# Designing a minibinder for a sigma-70 region 4 protein

How can a small protein cover exposed hydrophobic side chains while satisfying the charges and backbone groups around them? That is the problem posed by this largely helical site on an RNA polymerase sigma-70 region 4 domain-containing protein from an unclassified Synechococcus.

Target: MASLGEPAHACAEDEQLDWLKSVLHQLEGMTGMVLQAHLIEGQSLKDLAQAMNCSRSSLRRHLHEGLSTLREWARRDGLIHVQTR

Starting binder: MSEIEEAERAIRRLAEVSPEAGRNLMRQLERLKREGAGSLKGFSPRAIRVAADIFAEYAEEQARKARQ

Predicted complex (target, then binder):
Amino acid sequence: MASLGEPAHACAEDEQLDWLKSVLHQLEGMTGMVLQAHLIEGQSLKDLAQAMNCSRSSLRRHLHEGLSTLREWARRDGLIHVQTR
Amino acid sequence: MSEIEEAERAIRRLAEVSPEAGRNLMRQLERLKREGAGSLKGFSPRAIRVAADIFAEYAEEQARKARQ
């Protein structure tokens, strides 16, 4: 299994997806649960609303908030090299 | 538009500013297409699209800063 914190010579090819999985587990509470179920497990918002006994608009709010947090964390983690273009 | 097509569009956007990251995510999407929903343990096409969107937005932001 490839290491995520590897030296410059052995970068994992699925680094972006490994990052996403890792940060989804760091999100707390309902927001983390919603994002993991929707993105990792592929559950629809309709099914999630039913399973969690909440509205789809509440789930969309959690998705929006969670994705906003992930965007902030991507800036802090800096995993993309852009100058090579 | 299907979730796979949305993921492909997002990956192409990422490739415009980070070809290496775009290639990496496209490889994973092609694996998913070839092997089905269970082929990427714990990932859906939505996850690939979201990763592509997040990294594309970040890379585009860095490119804009570099022009200033």

All structures and outcomes here are computed predictions, plausible but untested by experiment. Mutations are always in the binder, and each design is compared with its parent, the best design so far.

## Design 1

Q: Phe43 touches target Leu17, Lys21 and Ile40; Ile48 also touches Leu17. What follows from mutating phenylalanine 43 to tyrosine and isoleucine 48 to leucine?

A: The design underperforms in silico. Those contacts persist and Tyr43 adds a hydrogen bond to the target's Leu17 backbone, leaving the setback unexplained.

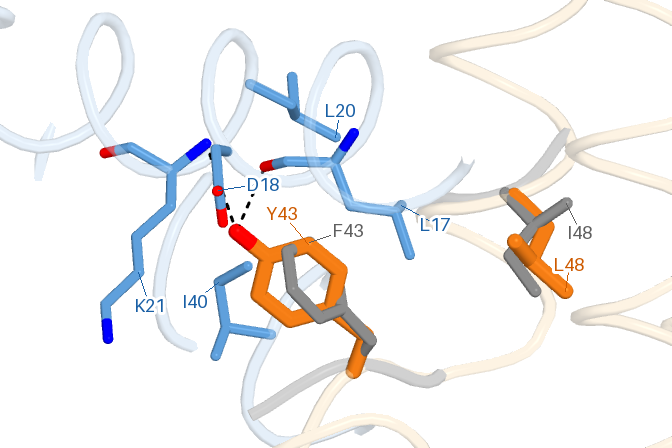
Phenylalanine 43 to tyrosine and isoleucine 48 to leucine (old gray, new orange), with target Leu17, Lys21 and Ile40 (blue). The close-ups each come from a single predicted structure, whose polar contacts are dashed; the discussion ignores those that don't recur across predictions.

## Design 2

Q: Ser44 hydrogen-bonds to the target's Leu39 backbone; Val50 rests against target Leu39 and Leu67. What about serine 44 to valine and valine 50 to glutamine?

A: The pair is predicted to be strongly deleterious, yielding no reliable complex. Losing a hydroxyl and putting an amide among leucines may both cost.

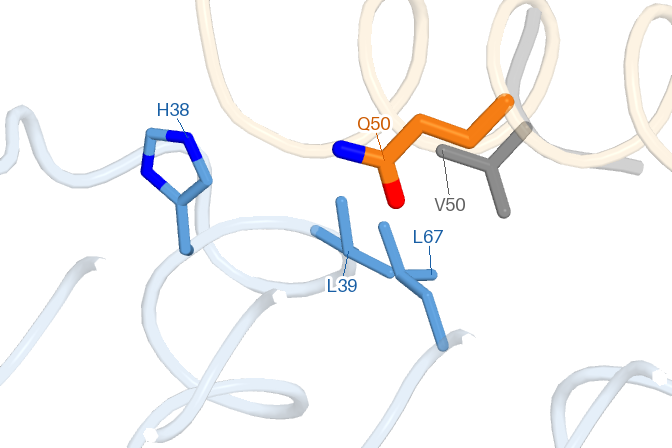
Valine 50 to glutamine, overlaid on the parent's pose near target Leu39 and Leu67.

## Design 3

Q: Ser18 grazes target His81, Leu40 lacks steady contact, and Phe43 and Ser44 sit as before. How do the loop mutations serine 18 to alanine, leucine 40 to proline, phenylalanine 43 to tyrosine and serine 44 to threonine fare?

A: This design comes out ahead in the prediction and becomes the parent. Thr44 keeps the backbone bond, Tyr43 packs only against target Leu17, and binder Lys41 gains a salt bridge to target Asp14. The loop may sit more favorably, though no mutation is isolated.

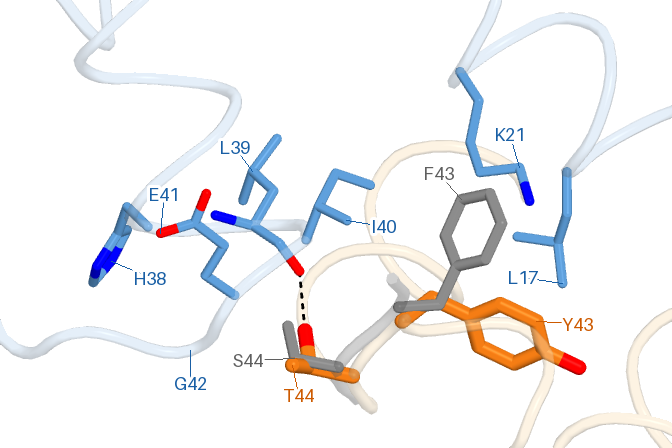
Phenylalanine 43 to tyrosine and serine 44 to threonine, near target Leu17 and Leu39.

## Design 4

Q: Pro19 and Glu20 lack steady contacts; Leu25 touches target Gln16 and Leu17, and Val50 target Leu20, Leu39 and Leu67. What about proline 19 to isoleucine, glutamate 20 to tyrosine, leucine 25 to lysine and valine 50 to leucine?

A: It badly underperforms in silico and cannot be placed confidently. A buried lysine or crowding at position 50 could be responsible.

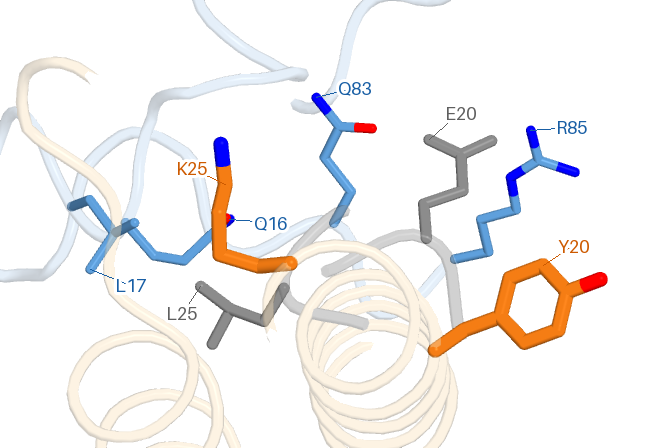
Glutamate 20 to tyrosine and leucine 25 to lysine, overlaid on the parent's pose near target Leu17 and Arg85.

## Design 5

Q: Leu25 touches target Leu17, Lys41 target Asp14, Ala47 target Leu39, and Ile54 target Trp19 and Leu70. What follows from leucine 25 to phenylalanine, lysine 41 to glutamate, alanine 47 to leucine and isoleucine 54 to aspartate?

A: The set is predicted to be very harmful, leaving the binding geometry uncertain. Aspartate in a hydrophobic patch is one plausible cause.

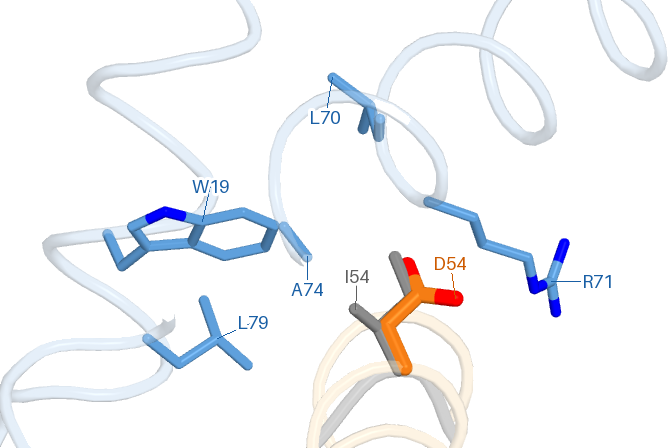
Isoleucine 54 to aspartate, overlaid on the parent's pose near target Trp19 and Leu70.

## Design 6

Q: Asn24 bonds to the target backbone at Ala12, and Arg46 at His38 and Gly42; Leu25 touches target Leu17, and Ala66 nothing steadily. What about asparagine 24 to isoleucine, leucine 25 to alanine, arginine 46 to lysine and alanine 66 to lysine?

A: It comes out far behind in the prediction, with no dependable arrangement. Hydrogen bonding and packing may weaken together.

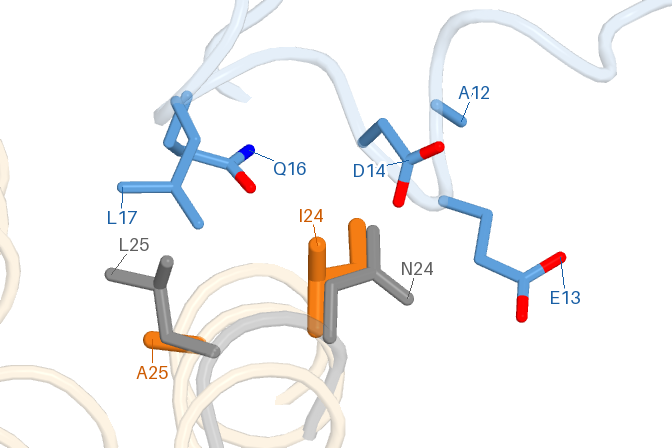
Asparagine 24 to isoleucine and leucine 25 to alanine, overlaid on the parent's pose near target Ala12 and Leu17.

## Design 7

Q: Val17 grazes target Thr84, Arg46 holds the target backbone, Phe55 touches target Trp19 and Leu79, and Tyr58 also meets Leu79. How do valine 17 to glutamine, arginine 46 to threonine, phenylalanine 55 to threonine and tyrosine 58 to isoleucine fare?

A: They are predicted to be highly deleterious. Thr46 loses the backbone bonds, while Thr55 and Ile58 trade target Leu79 for Ile80. Smaller side chains probably cover this surface poorly.

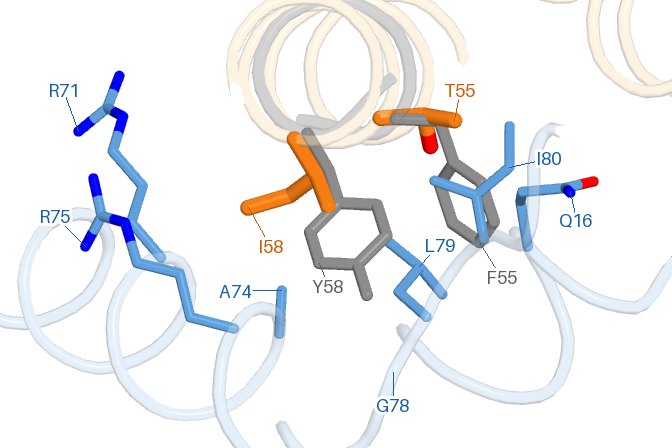
Tyrosine 58 to isoleucine and phenylalanine 55 to threonine, near target Leu79 and Ile80.

## Design 8

Q: Tyr43 and Ile48 touch target Leu17, Arg46 target His38, and Ala47 target Leu39. What about tyrosine 43 to histidine, arginine 46 to tyrosine, alanine 47 to leucine and isoleucine 48 to valine?

A: In silico, the design underperforms severely. Leu47 reaches target Leu17, Leu20 and Lys21, but Tyr46 makes no backbone bonds. The added bulk may disturb helix 3's fit.

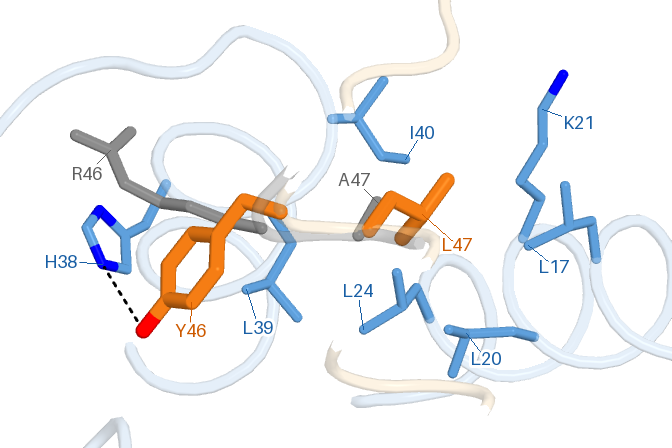
Alanine 47 to leucine and arginine 46 to tyrosine, near target Leu20, His38 and Leu39.

## Design 9

Q: Glu20 lacks steady contact, Arg27 grazes target Glu13, Val50 meets the target's leucines, and Phe55 its Trp19. What follows from glutamate 20 to glutamine, arginine 27 to glutamate, valine 50 to isoleucine and phenylalanine 55 to leucine?

A: They are predicted to be very harmful, and no trustworthy complex emerges. Repulsion from target Glu13 or mismatched hydrophobic shapes could explain this.

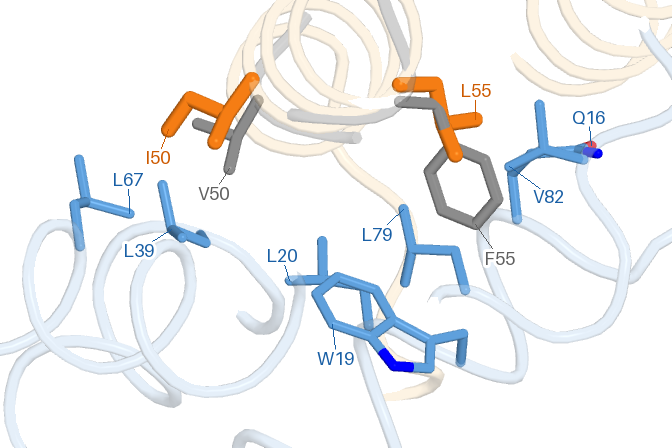
Phenylalanine 55 to leucine and valine 50 to isoleucine, overlaid on the parent's pose near target Trp19 and Leu39.

## Design 10

Q: Ala47 and Ile48 touch target leucines; Glu57 and Glu61 pair with target Arg71 and Arg75. What about alanine 47 to tyrosine, isoleucine 48 to valine, glutamate 57 to tyrosine and glutamate 61 to lysine?

A: The design comes out far behind in the prediction, its placement uncertain. Removing the salt bridges and crowding position 47 are likely liabilities.

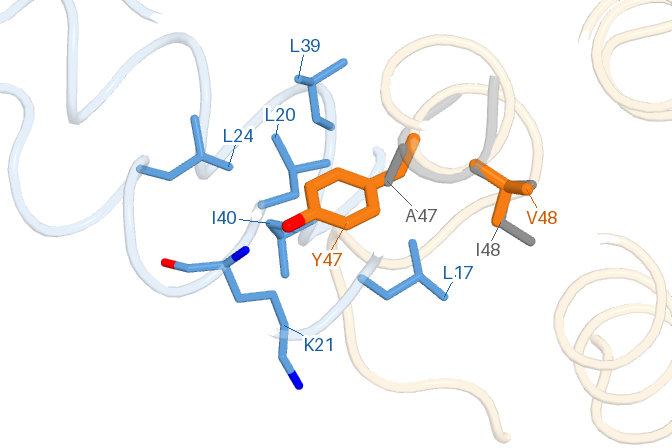
Alanine 47 to tyrosine and isoleucine 48 to valine, overlaid on the parent's pose near target Leu17 and Leu39.

## Design 11

Q: Glu20 lacks steady contact; Ala21 touches target Gln16, Tyr43 target Leu17, and Arg46 target His38. How do glutamate 20 to leucine, alanine 21 to aspartate, tyrosine 43 to tryptophan and arginine 46 to histidine fare?

A: This design greatly underperforms in silico. Trp43 adds packing against target Lys21 and Ile40, but binder positions 24 and 46 lose their backbone bonds, and Ile54 leaves target Trp19. The interface may have shifted unfavorably.

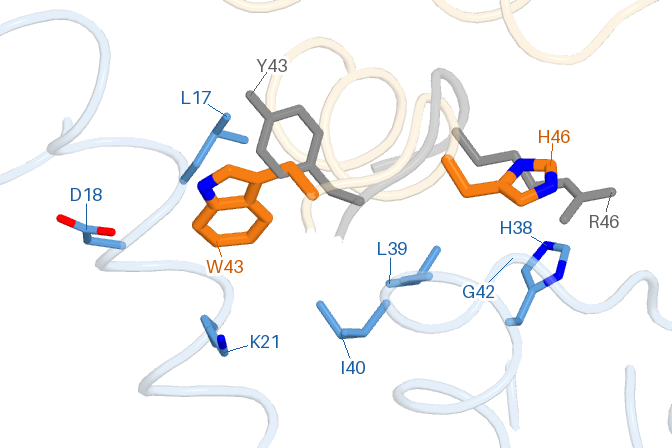
Tyrosine 43 to tryptophan and arginine 46 to histidine, near target Lys21 and His38.

## Design 12

Q: Val17 grazes target Thr84, Thr44 bonds to target Leu39, and Ile54 and Phe55 share target Trp19. What about valine 17 to asparagine, threonine 44 to serine, isoleucine 54 to leucine and phenylalanine 55 to proline?

A: The combination is predicted to be strongly deleterious. Ser44 and Leu54 preserve their contacts, but Pro55 keeps only target Leu79. Proline removes the aromatic ring and probably strains helix 3.

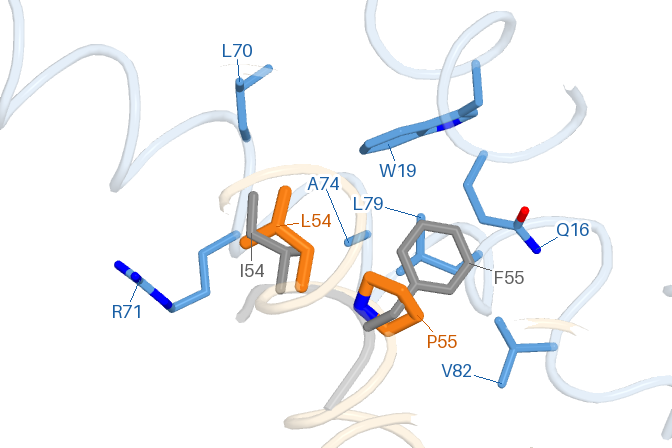
Isoleucine 54 to leucine and phenylalanine 55 to proline, near target Trp19 and Leu79.

## Design 13

Q: Glu6 lacks steady contact and Gly42 grazes target Ile40. What follows from glutamate 6 to glutamine and glycine 42 to valine?

A: The design outperforms its parent in silico and replaces it. Neither new residue steadily touches the target, though binder Arg27 now lies against target Glu13. The contacts offer no clear explanation.

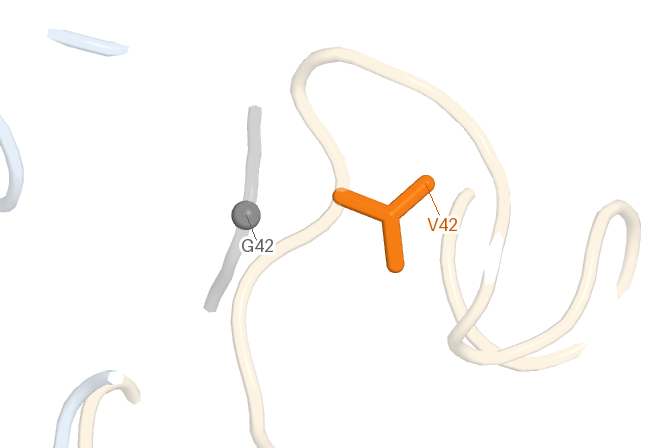
Glycine 42 to valine, with the old binder overlaid on the new pose and no target residue close enough to draw.

## Design 14

Q: Arg27 and Arg31 pair with target Glu13, Gln28 bonds to target Glu13 and Asp14, and Arg46 holds the target backbone. What about arginine 27 to lysine, glutamine 28 to tyrosine, arginine 31 to histidine and arginine 46 to glutamine?

A: It comes out far behind in the prediction. All those polar links disappear, and Tyr28's packing against target Glu13 and Leu17 apparently cannot compensate.

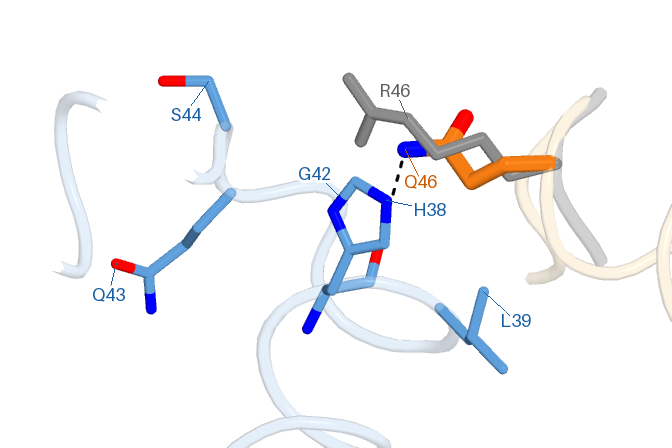
Arginine 46 to glutamine, near target His38, Leu39 and Gly42.

## Design 15

Q: Glu16 and Glu35 lack steady contacts; Gln28 bonds to target Asp14, which Lys41 now only grazes. How do glutamate 16 to arginine, glutamine 28 to serine, glutamate 35 to asparagine and lysine 41 to glycine fare?

A: They are predicted to be beneficial and are carried forward. Ser28 keeps the Asp14 bond, while binder Ala18 and Glu20 engage target Arg85. This hold on the target's tail may help, though no single mutation can be credited.

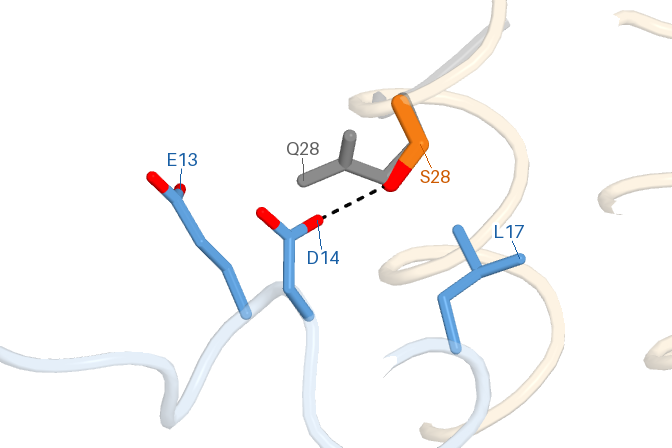
Glutamine 28 to serine, near target Glu13, Asp14 and Leu17.

## Design 16

Q: Ala18 and Glu20 touch target Arg85, Arg31 target Glu13 and Asp14, and Ile54 target Trp19 and Leu70. What about alanine 18 to lysine, glutamate 20 to lysine, arginine 31 to lysine and isoleucine 54 to proline?

A: It underperforms sharply in silico, with no convincing bound structure. Proline may disrupt helix 3, and lysines may repel target Arg85.

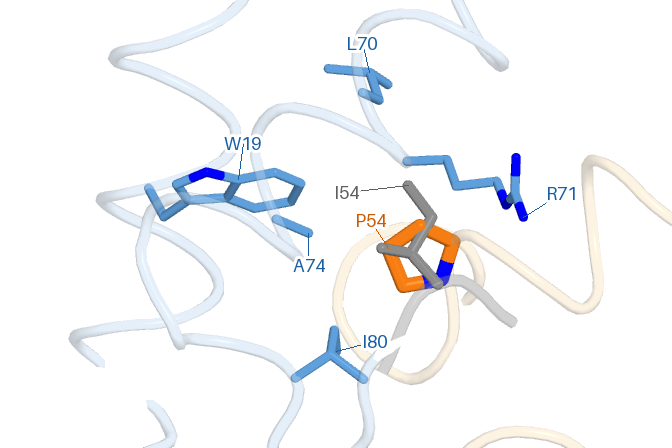
Isoleucine 54 to proline, near target Trp19 and Leu70.

## Design 17

Q: Ala18 touches target Arg85, Leu25 target Leu17, Tyr43 bonds to target Asp18, and Arg46 holds the target backbone. What follows from alanine 18 to valine, leucine 25 to phenylalanine, tyrosine 43 to phenylalanine and arginine 46 to aspartate?

A: The set is predicted to be neutral, so the parent stays. Phe43 and Asp46 lose those hydrogen bonds, while Phe25 reaches target Gln16 and Val18 target Ile80. New packing may compensate, or the bonds may matter less than they appear to.

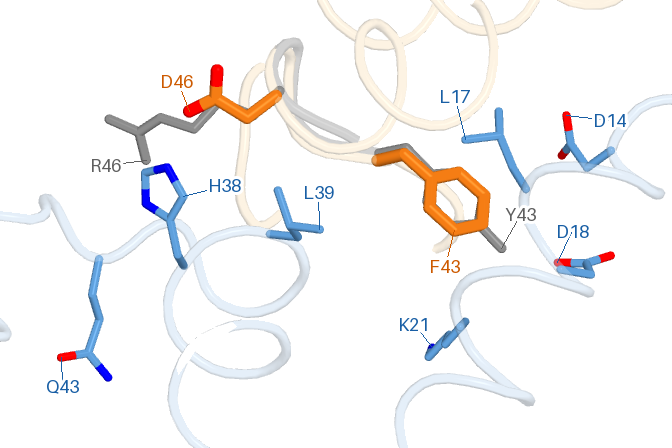
Tyrosine 43 to phenylalanine and arginine 46 to aspartate, near target Asp18 and His38.

## What the target wants

Design 15, which also carries the mutations of designs 3 and 13, is the best overall and comes out far ahead of the start in the prediction.

Final binder: MSEIEQAERAIRRLARVAPEAGRNLMRSLERLKRNGAGSPGVYTPRAIRVAADIFAEYAEEQARKARQ

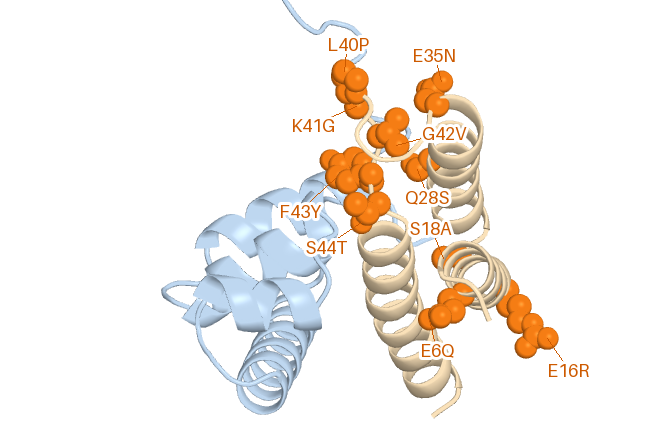
The final complex, with the target pale blue, the binder pale orange and side chains changed from the start as orange spheres.

Because mutations came in groups, preferences at single positions are inferences. The predictions favor a hydrophobic face on binder helix 3: Val50 against target Leu20, Leu39 and Leu67, Ile54 against target Trp19 and Leu70, and aromatic Phe55 and Tyr58 around target Leu79. Binder Leu25, Ile48 and an aromatic ring at 43 cover target Leu17.

Around this core, they favor binder Arg31 facing target Glu13 and Asp14, Glu57 facing target Arg71, Glu20 along the target's tail, and a small hydroxyl side chain at 44 for the target's Leu39 backbone. Binder Arg46 suits the nearby target backbone but appears replaceable in at least one combination.

The predicted gains come from changes to loops and the periphery. The predictions disfavor combinations that put charges or prolines in the core, shrink the aromatics at 55 and 58, enlarge positions 47 or 50, or strip away the flanking salt bridges.